The target was an alkylhydroperoxidase-like protein of the AhpD family, from the Bacteroidota/Chlorobiota group.

Target sequence: MERCEAIRQTVQQKFGFVPQLFEELLRTNPAVAEAYLQAGAALQQGVLSPPEQQIVQLTVAAWNACHYCTAAHGTAALGMGLSPETVDAILEGRLPEDERLALLVEATRAVLERRGWLDEDALQKLEARGLDRAALYEIIALIGVKTITNYINHLAHTPVDEVFRPVTERTAYRRLVESTTV

Starting nanobody, numbered sequentially along the chain: EVQLVESGGGLVQAGGSLRLFCAASGFTVEDSSMSWLRQAPGKRREWVALIFRGDRIFYADSVKDRFTISRDNAKNTVSLQMNSLKPEDTAIYFCARIQFSGGFFGGFRISYWGQGTQVTVSS

Nothing here was measured: every structure and every effect on binding is a computed prediction.

## Trial 1: F52L and F100I

With F52L in CDR2 and F100I in CDR3, predicted affinity decreased sharply from that of the starting design, which remained the template. The binder's Phe52 had rested against target Leu78, Gly79 and Pro166, and its Phe100 against target Ala76, Gly79 and Met80. Glycine leaves a helix surface open to a flat ring, and branched side chains may have covered it poorly. The variant could not be placed reliably, so its contacts were unknown.

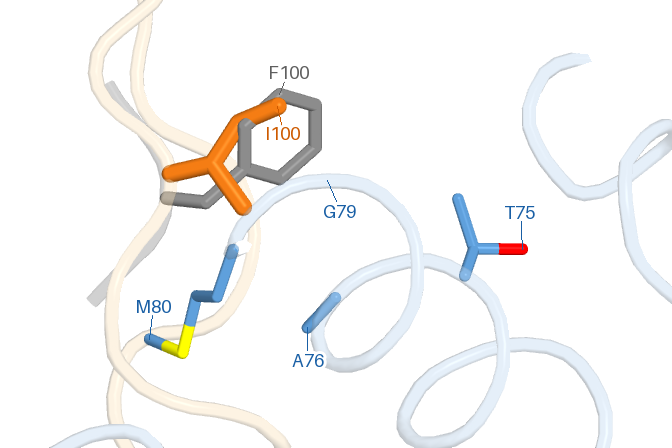
F100I, laid onto the template's pose beside target Ala76, Gly79 and Met80, with the old side chain gray, the new one orange and target residues blue. Dashes in these pictures mark polar contacts in a single prediction; the discussion ignores those that don't recur across predictions.

## Trial 2: F100L

F100L alone was disfavored by the calculation and was dropped. Again no dependable binding pose emerged. Since leucine is also hydrophobic, the result suggested that target Ala76, Gly79 and Met80 called for the breadth or flatness of the ring.

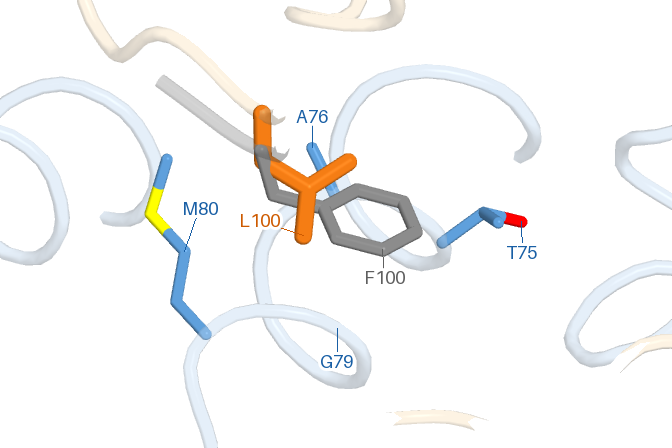
F100L beside target Thr75, Ala76, Gly79 and Met80.

## Trial 3: G54N and G103T

G54N in CDR2 and G103T in CDR3 made the design more likely to bind, by the model, and it became the template. Binder position 54 had no consistent contact before or after. Gly103 had only grazed the target, whereas Thr103 lay against target Leu43, Gln44 and Gln53, hydrogen-bonded to the backbone of Gly40, and bonded through its own backbone to Gln53. Threonine's hydroxyl and methyl groups suit such a partly polar surface, although the two edits were not tested separately.

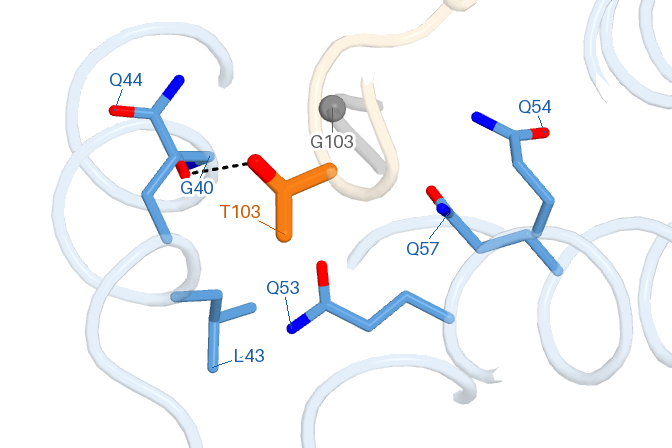
G103T among target Gly40, Leu43, Gln44 and Gln53.

## Trial 4: G106F

The CDR3 edit G106F was expected to give a weaker binder and was not kept. Where glycine had made little contact, the ring reached target Phe15, Pro19, Tyr68 and Ala72. However, the binder's Ser101 and Gly102 lost their backbone hydrogen bonds to target Gln54, and Gly102 also lost its bond to Gln57. In this template, fitting the ring apparently cost the loop its polar anchoring.

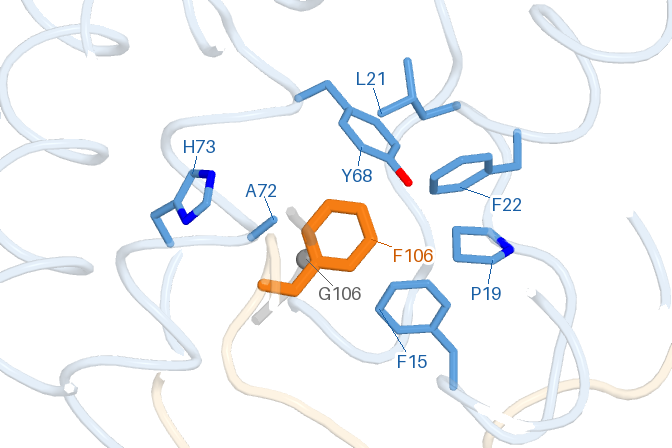
G106F with target Phe15, Pro19, Tyr68 and Ala72.

## Trial 5: I110V

Predicted affinity increased with I110V in CDR3, and the edit was carried forward. Valine kept isoleucine's contacts with target Phe15 and Gly16 and recovered a backbone-to-backbone hydrogen bond with target Lys14 that the starting design had made. The binder's Trp113 also replaced its Tyr112 against target Gly16. The shorter side chain may have let the two backbones settle closer together.

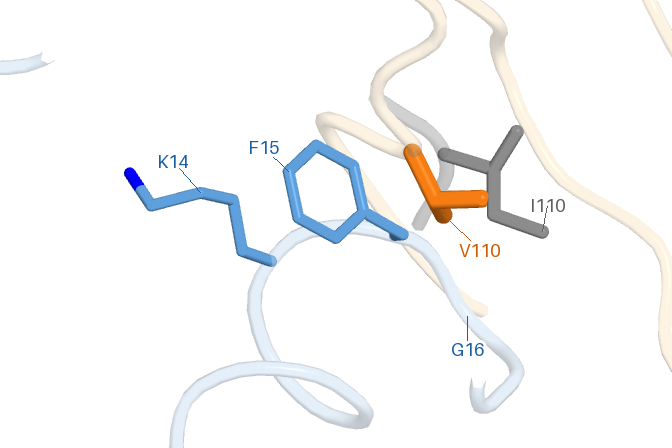
I110V next to target Lys14, Phe15 and Gly16.

## Trial 6: F52W and G107I

F52W with G107I was strongly disfavored by the calculation, and the template stood. The binder's Phe52 had fitted against target Leu78, Gly79 and Pro166, while its Gly107 had brushed target Gln54 and Ala76. Both edits added bulk where room may have been limited, but without a reliable pose neither could be singled out.

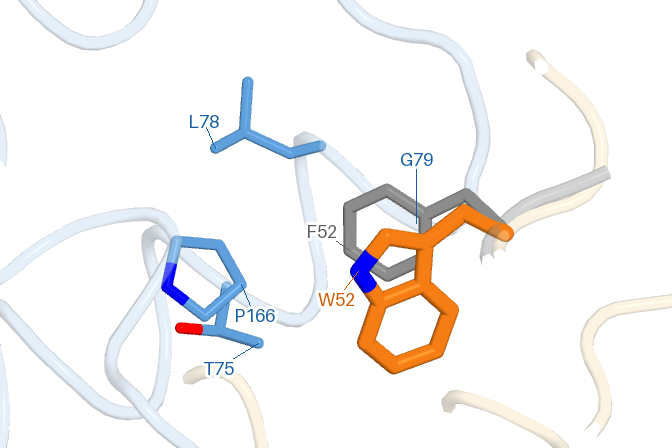
F52W, laid onto the template's pose, near target Leu78, Gly79 and Pro166.

## Trial 7: F100L and S101F

Combining F100L and S101F left the design far less likely to bind, by the model, and both were discarded. The variant's position on the target was uncertain. It lacked the ring that had covered target Gly79 and Met80, and carried a bulky group in place of Ser101, whose backbone had bonded to target Gln54. That bulk may have compounded the penalty already seen for F100L.

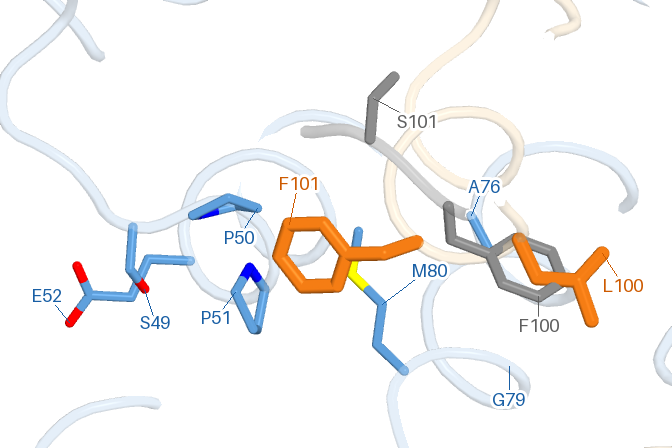
S101F and F100L, laid onto the template's pose, near target Pro50, Pro51, Gly79 and Met80.

## Trial 8: F104E

F104E in CDR3 was expected to give a stronger binder and entered the template. Phe104 had touched target Lys14, Phe15, Gly40, Ala41 and Gln44, of which glutamate kept only Gln44. The binder's Thr103 exchanged packing against that glutamine for a hydrogen bond to its backbone. A negative charge near target Lys14 might have helped, but no salt bridge appeared, and the contacts did not readily explain the gain.

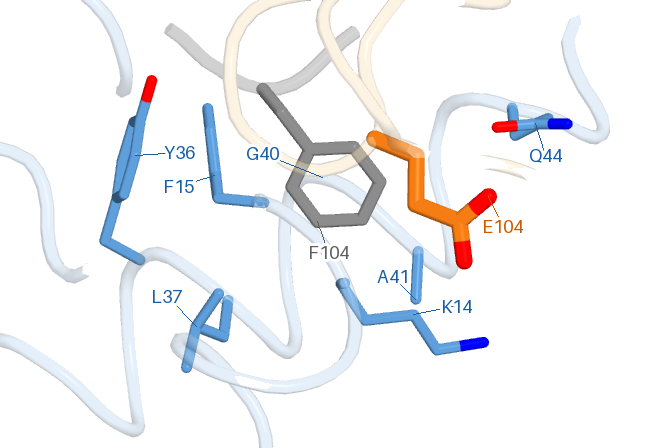
F104E with target Lys14, Phe15, Ala41 and Gln44.

## Trial 9: S101N

With S101N, predicted affinity decreased, so serine stayed. Asparagine leaned on target Pro50 and no longer made serine's backbone hydrogen bond to target Gln54. The binder's Gly102 lost its bond to target Gln57, and its Thr103 lost contacts with target Leu43 and Gln44. The larger side chain seemed to shift this whole stretch of CDR3.

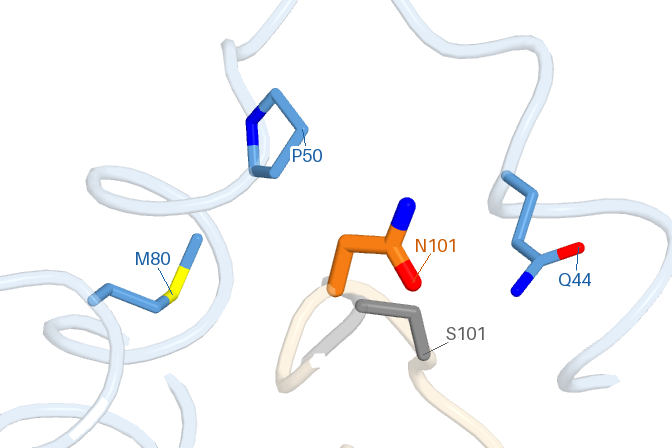
S101N near target Gln44, Pro50 and Met80.

## Trial 10: G106F and F108I

G106F, now paired with F108I, was favored by the calculation, and both edits were adopted. In place of glycine's glancing contacts, Phe106 filled a largely hydrophobic pocket of target Phe15, Pro19, Leu21, Phe22, Tyr68, Ala72 and Phe164, and its backbone bonded to Gln54. The binder's Phe108 had touched target Phe15 and Val163; isoleucine kept Phe15 and reached Thr75, Ala76 and Phe164.

Unlike in trial 4, the binder's Ser101 and Gly102 kept their bonds to target Gln54. A smaller residue at 108 may have made room for the ring, although the template had also acquired I110V and F104E in the meantime.

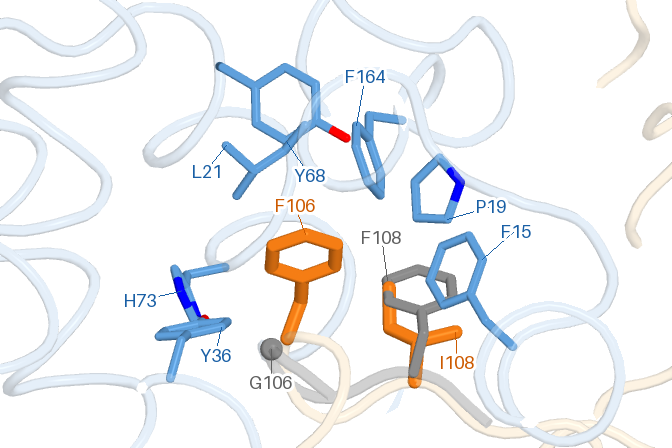
G106F and F108I among target Phe15, Pro19, Leu21, Tyr68 and Phe164.

## Trial 11: F100L and S101N

The variant with F100L and S101N was expected to be a much weaker binder and was set aside. Leucine still met target Gly79 and Met80 but no longer Ala76, while asparagine bonded to target Gln44 and gave up the backbone bond to Gln54. Farther away, the binder's Tyr59 lost its hydrogen bond to target Arg165. Each edit had been disfavored alone, and neither rescued the other.

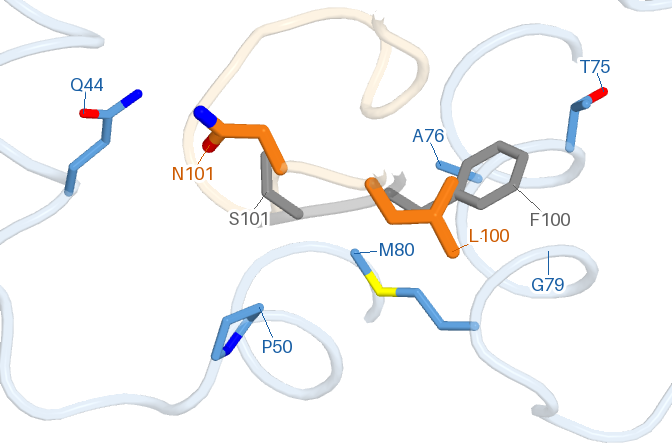
F100L and S101N with target Gln44, Ala76, Gly79 and Met80.

## Trial 12: S32A and R109T

S32A in CDR1 and R109T in CDR3 together increased predicted affinity and joined the template. Binder residue 32 had no lasting contact in either form. Arg109 had placed a positive charge against target Lys14, and threonine kept the contact without the charge. Relief of repulsion was a plausible explanation, though an indirect contribution from S32A could not be excluded.

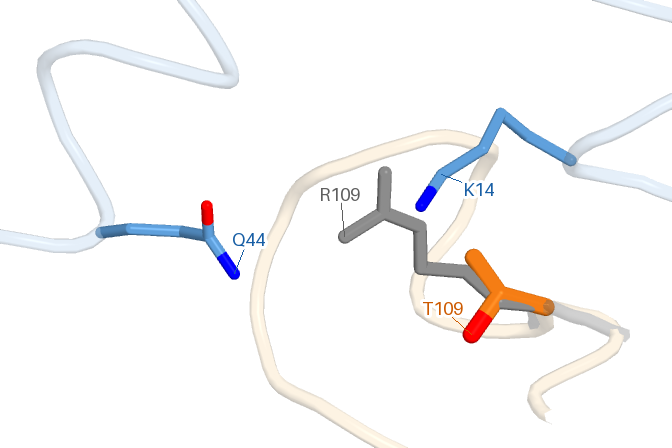
R109T with target Lys14 and Gln44.

## Trial 13: S33G

The CDR1 edit S33G made the design less likely to bind, by the model, and was rejected. Serine had only skimmed target Gly79, and glycine made no stable contact. In CDR3, the binder's Thr103, Glu104 and Phe105 lost contact with target Leu43, Ala41 and Phe15, respectively. Added flexibility may have unsettled the neighboring loop, but the local contacts explained little.

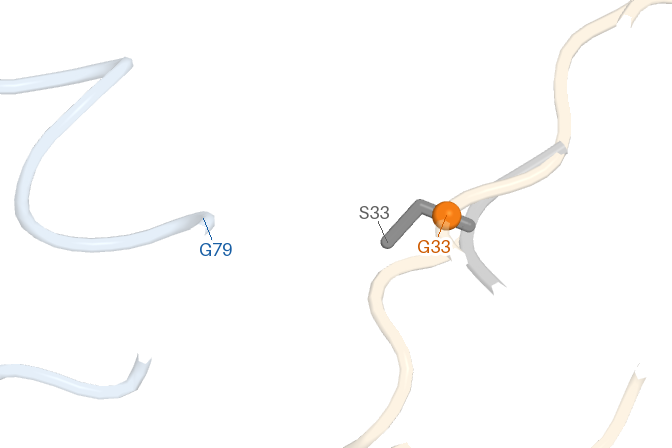
S33G near target Gly79.

## Trial 14: F58A

F58A in CDR2 left predicted affinity essentially unchanged, and the template kept phenylalanine. The ring had spanned target Arg165, Pro166 and Glu169, whereas alanine touched only Pro166. Its contacts with the two charged residues therefore appeared to contribute little.

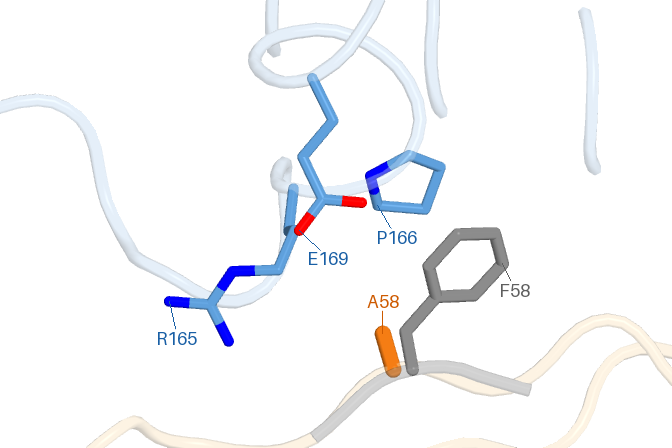
F58A beside target Arg165, Pro166 and Glu169.

## Trial 15: T103G and T109V

The calculation disfavored T103G with T109V, so both threonines remained. Restoring glycine at 103 removed the hydrogen bond to target Gly40 and the close fit against Gly40, Leu43 and Gln53. Valine at 109 met target Lys14 just as threonine had. The contacts pointed toward position 103, as in trial 3, but again the edit was not isolated.

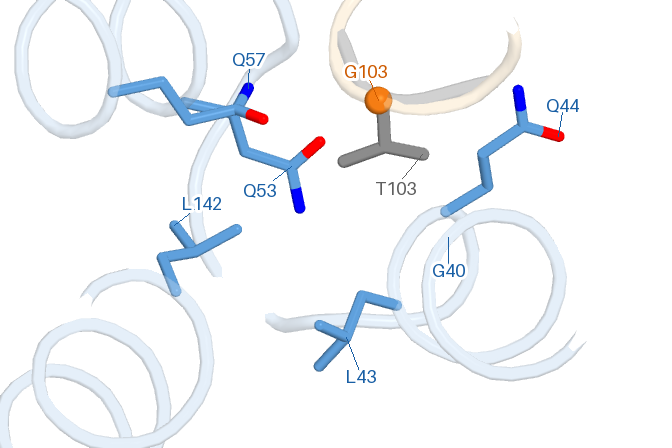
T103G among target Gly40, Leu43, Gln44 and Gln53.

## Trial 16: F58W and T103K

F58W and T103K brought a large decrease in predicted affinity, and neither was retained. Tryptophan added contacts with target Glu162 and Val163. Lysine left threonine's site at target Gly40 and Leu43 to bond with the backbone of Gln44 and Leu48. Meanwhile, the binder's Ser101 lost its bond to target Gln54, and its Phe52 parted from target Leu78. The larger side chains seemed to gain contacts at the expense of better ones.

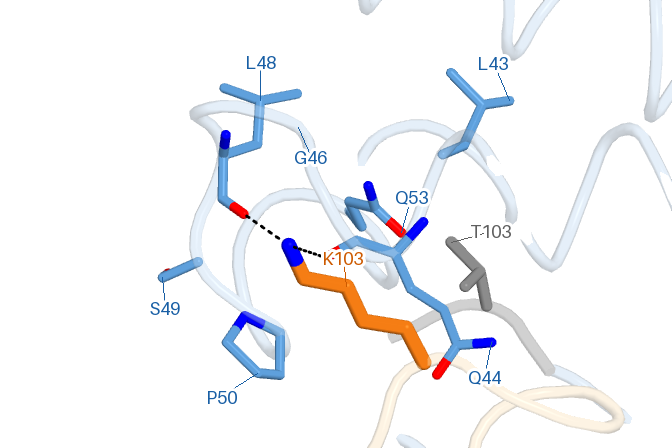
T103K near target Leu43, Gln44, Leu48, Pro50 and Gln53.

## Trial 17: F58H and S101G

With F58H and S101G, the design was about as likely to bind as before, by the model, and the template was unchanged. Histidine, like alanine, touched only target Pro166. Binder residues 101 and 102 lost their bonds to target Gln54, but the backbones of Thr103 and Phe106 gained bonds to target Gln44 and His73, respectively, which may have compensated.

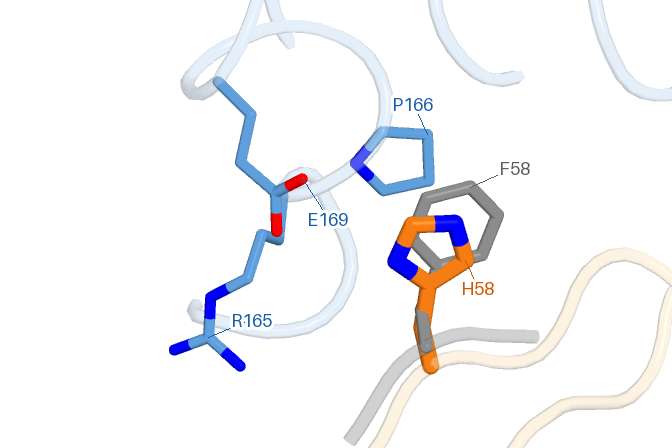
F58H beside target Arg165, Pro166 and Glu169.

## The resulting design

The best design was the template reached in trial 12, carrying S32A, G54N, G103T, F104E, G106F, F108I, R109T and I110V. It was expected to be a far stronger binder than the starting nanobody, and its interface was predicted with confidence.

Final sequence: EVQLVESGGGLVQAGGSLRLFCAASGFTVEDASMSWLRQAPGKRREWVALIFRNDRIFYADSVKDRFTISRDNAKNTVSLQMNSLKPEDTAIYFCARIQFSGTEFFGITVSYWGQGTQVTVSS

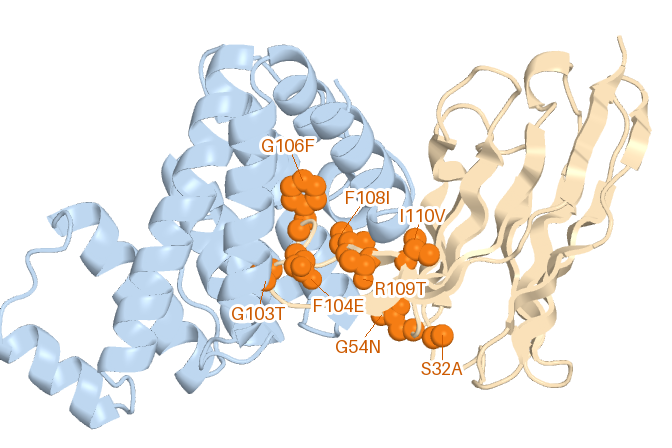
The final complex, with the target pale blue, the binder pale orange and the side chains that differ from the start as orange spheres.

## What the predictions favored

CDR3 carried most of the interface. The predictions favored phenylalanine at binder position 100, over target Ala76, Gly79 and Met80, and another at 106, in the pocket around target Phe15, when accompanied by isoleucine at 108. Between them, they favored small residues at 101 and 102, whose backbone could reach target Gln54 and Gln57, followed by threonine at 103 and glutamate over phenylalanine at 104. Beside target Lys14, the preferred design had an uncharged threonine at 109 and a compact valine at 110.

Outside CDR3, the binder's Phe52 covered target Leu78, Gly79 and Pro166, and its replacements fared badly, though they were tried only in pairs. Framework Arg44 and Asp61 formed salt bridges with target Glu23 and Arg165 but were never varied. Binder position 58 tolerated smaller side chains.

The calculations argued against an aliphatic residue at 100, anything larger than serine at 101, and glycine at 33. Paired edits also cast doubt on glycine or lysine at 103 and on bulk at 107. Added contacts were generally not favored when they came at the cost of the CDR3 backbone's hydrogen bonds to the target.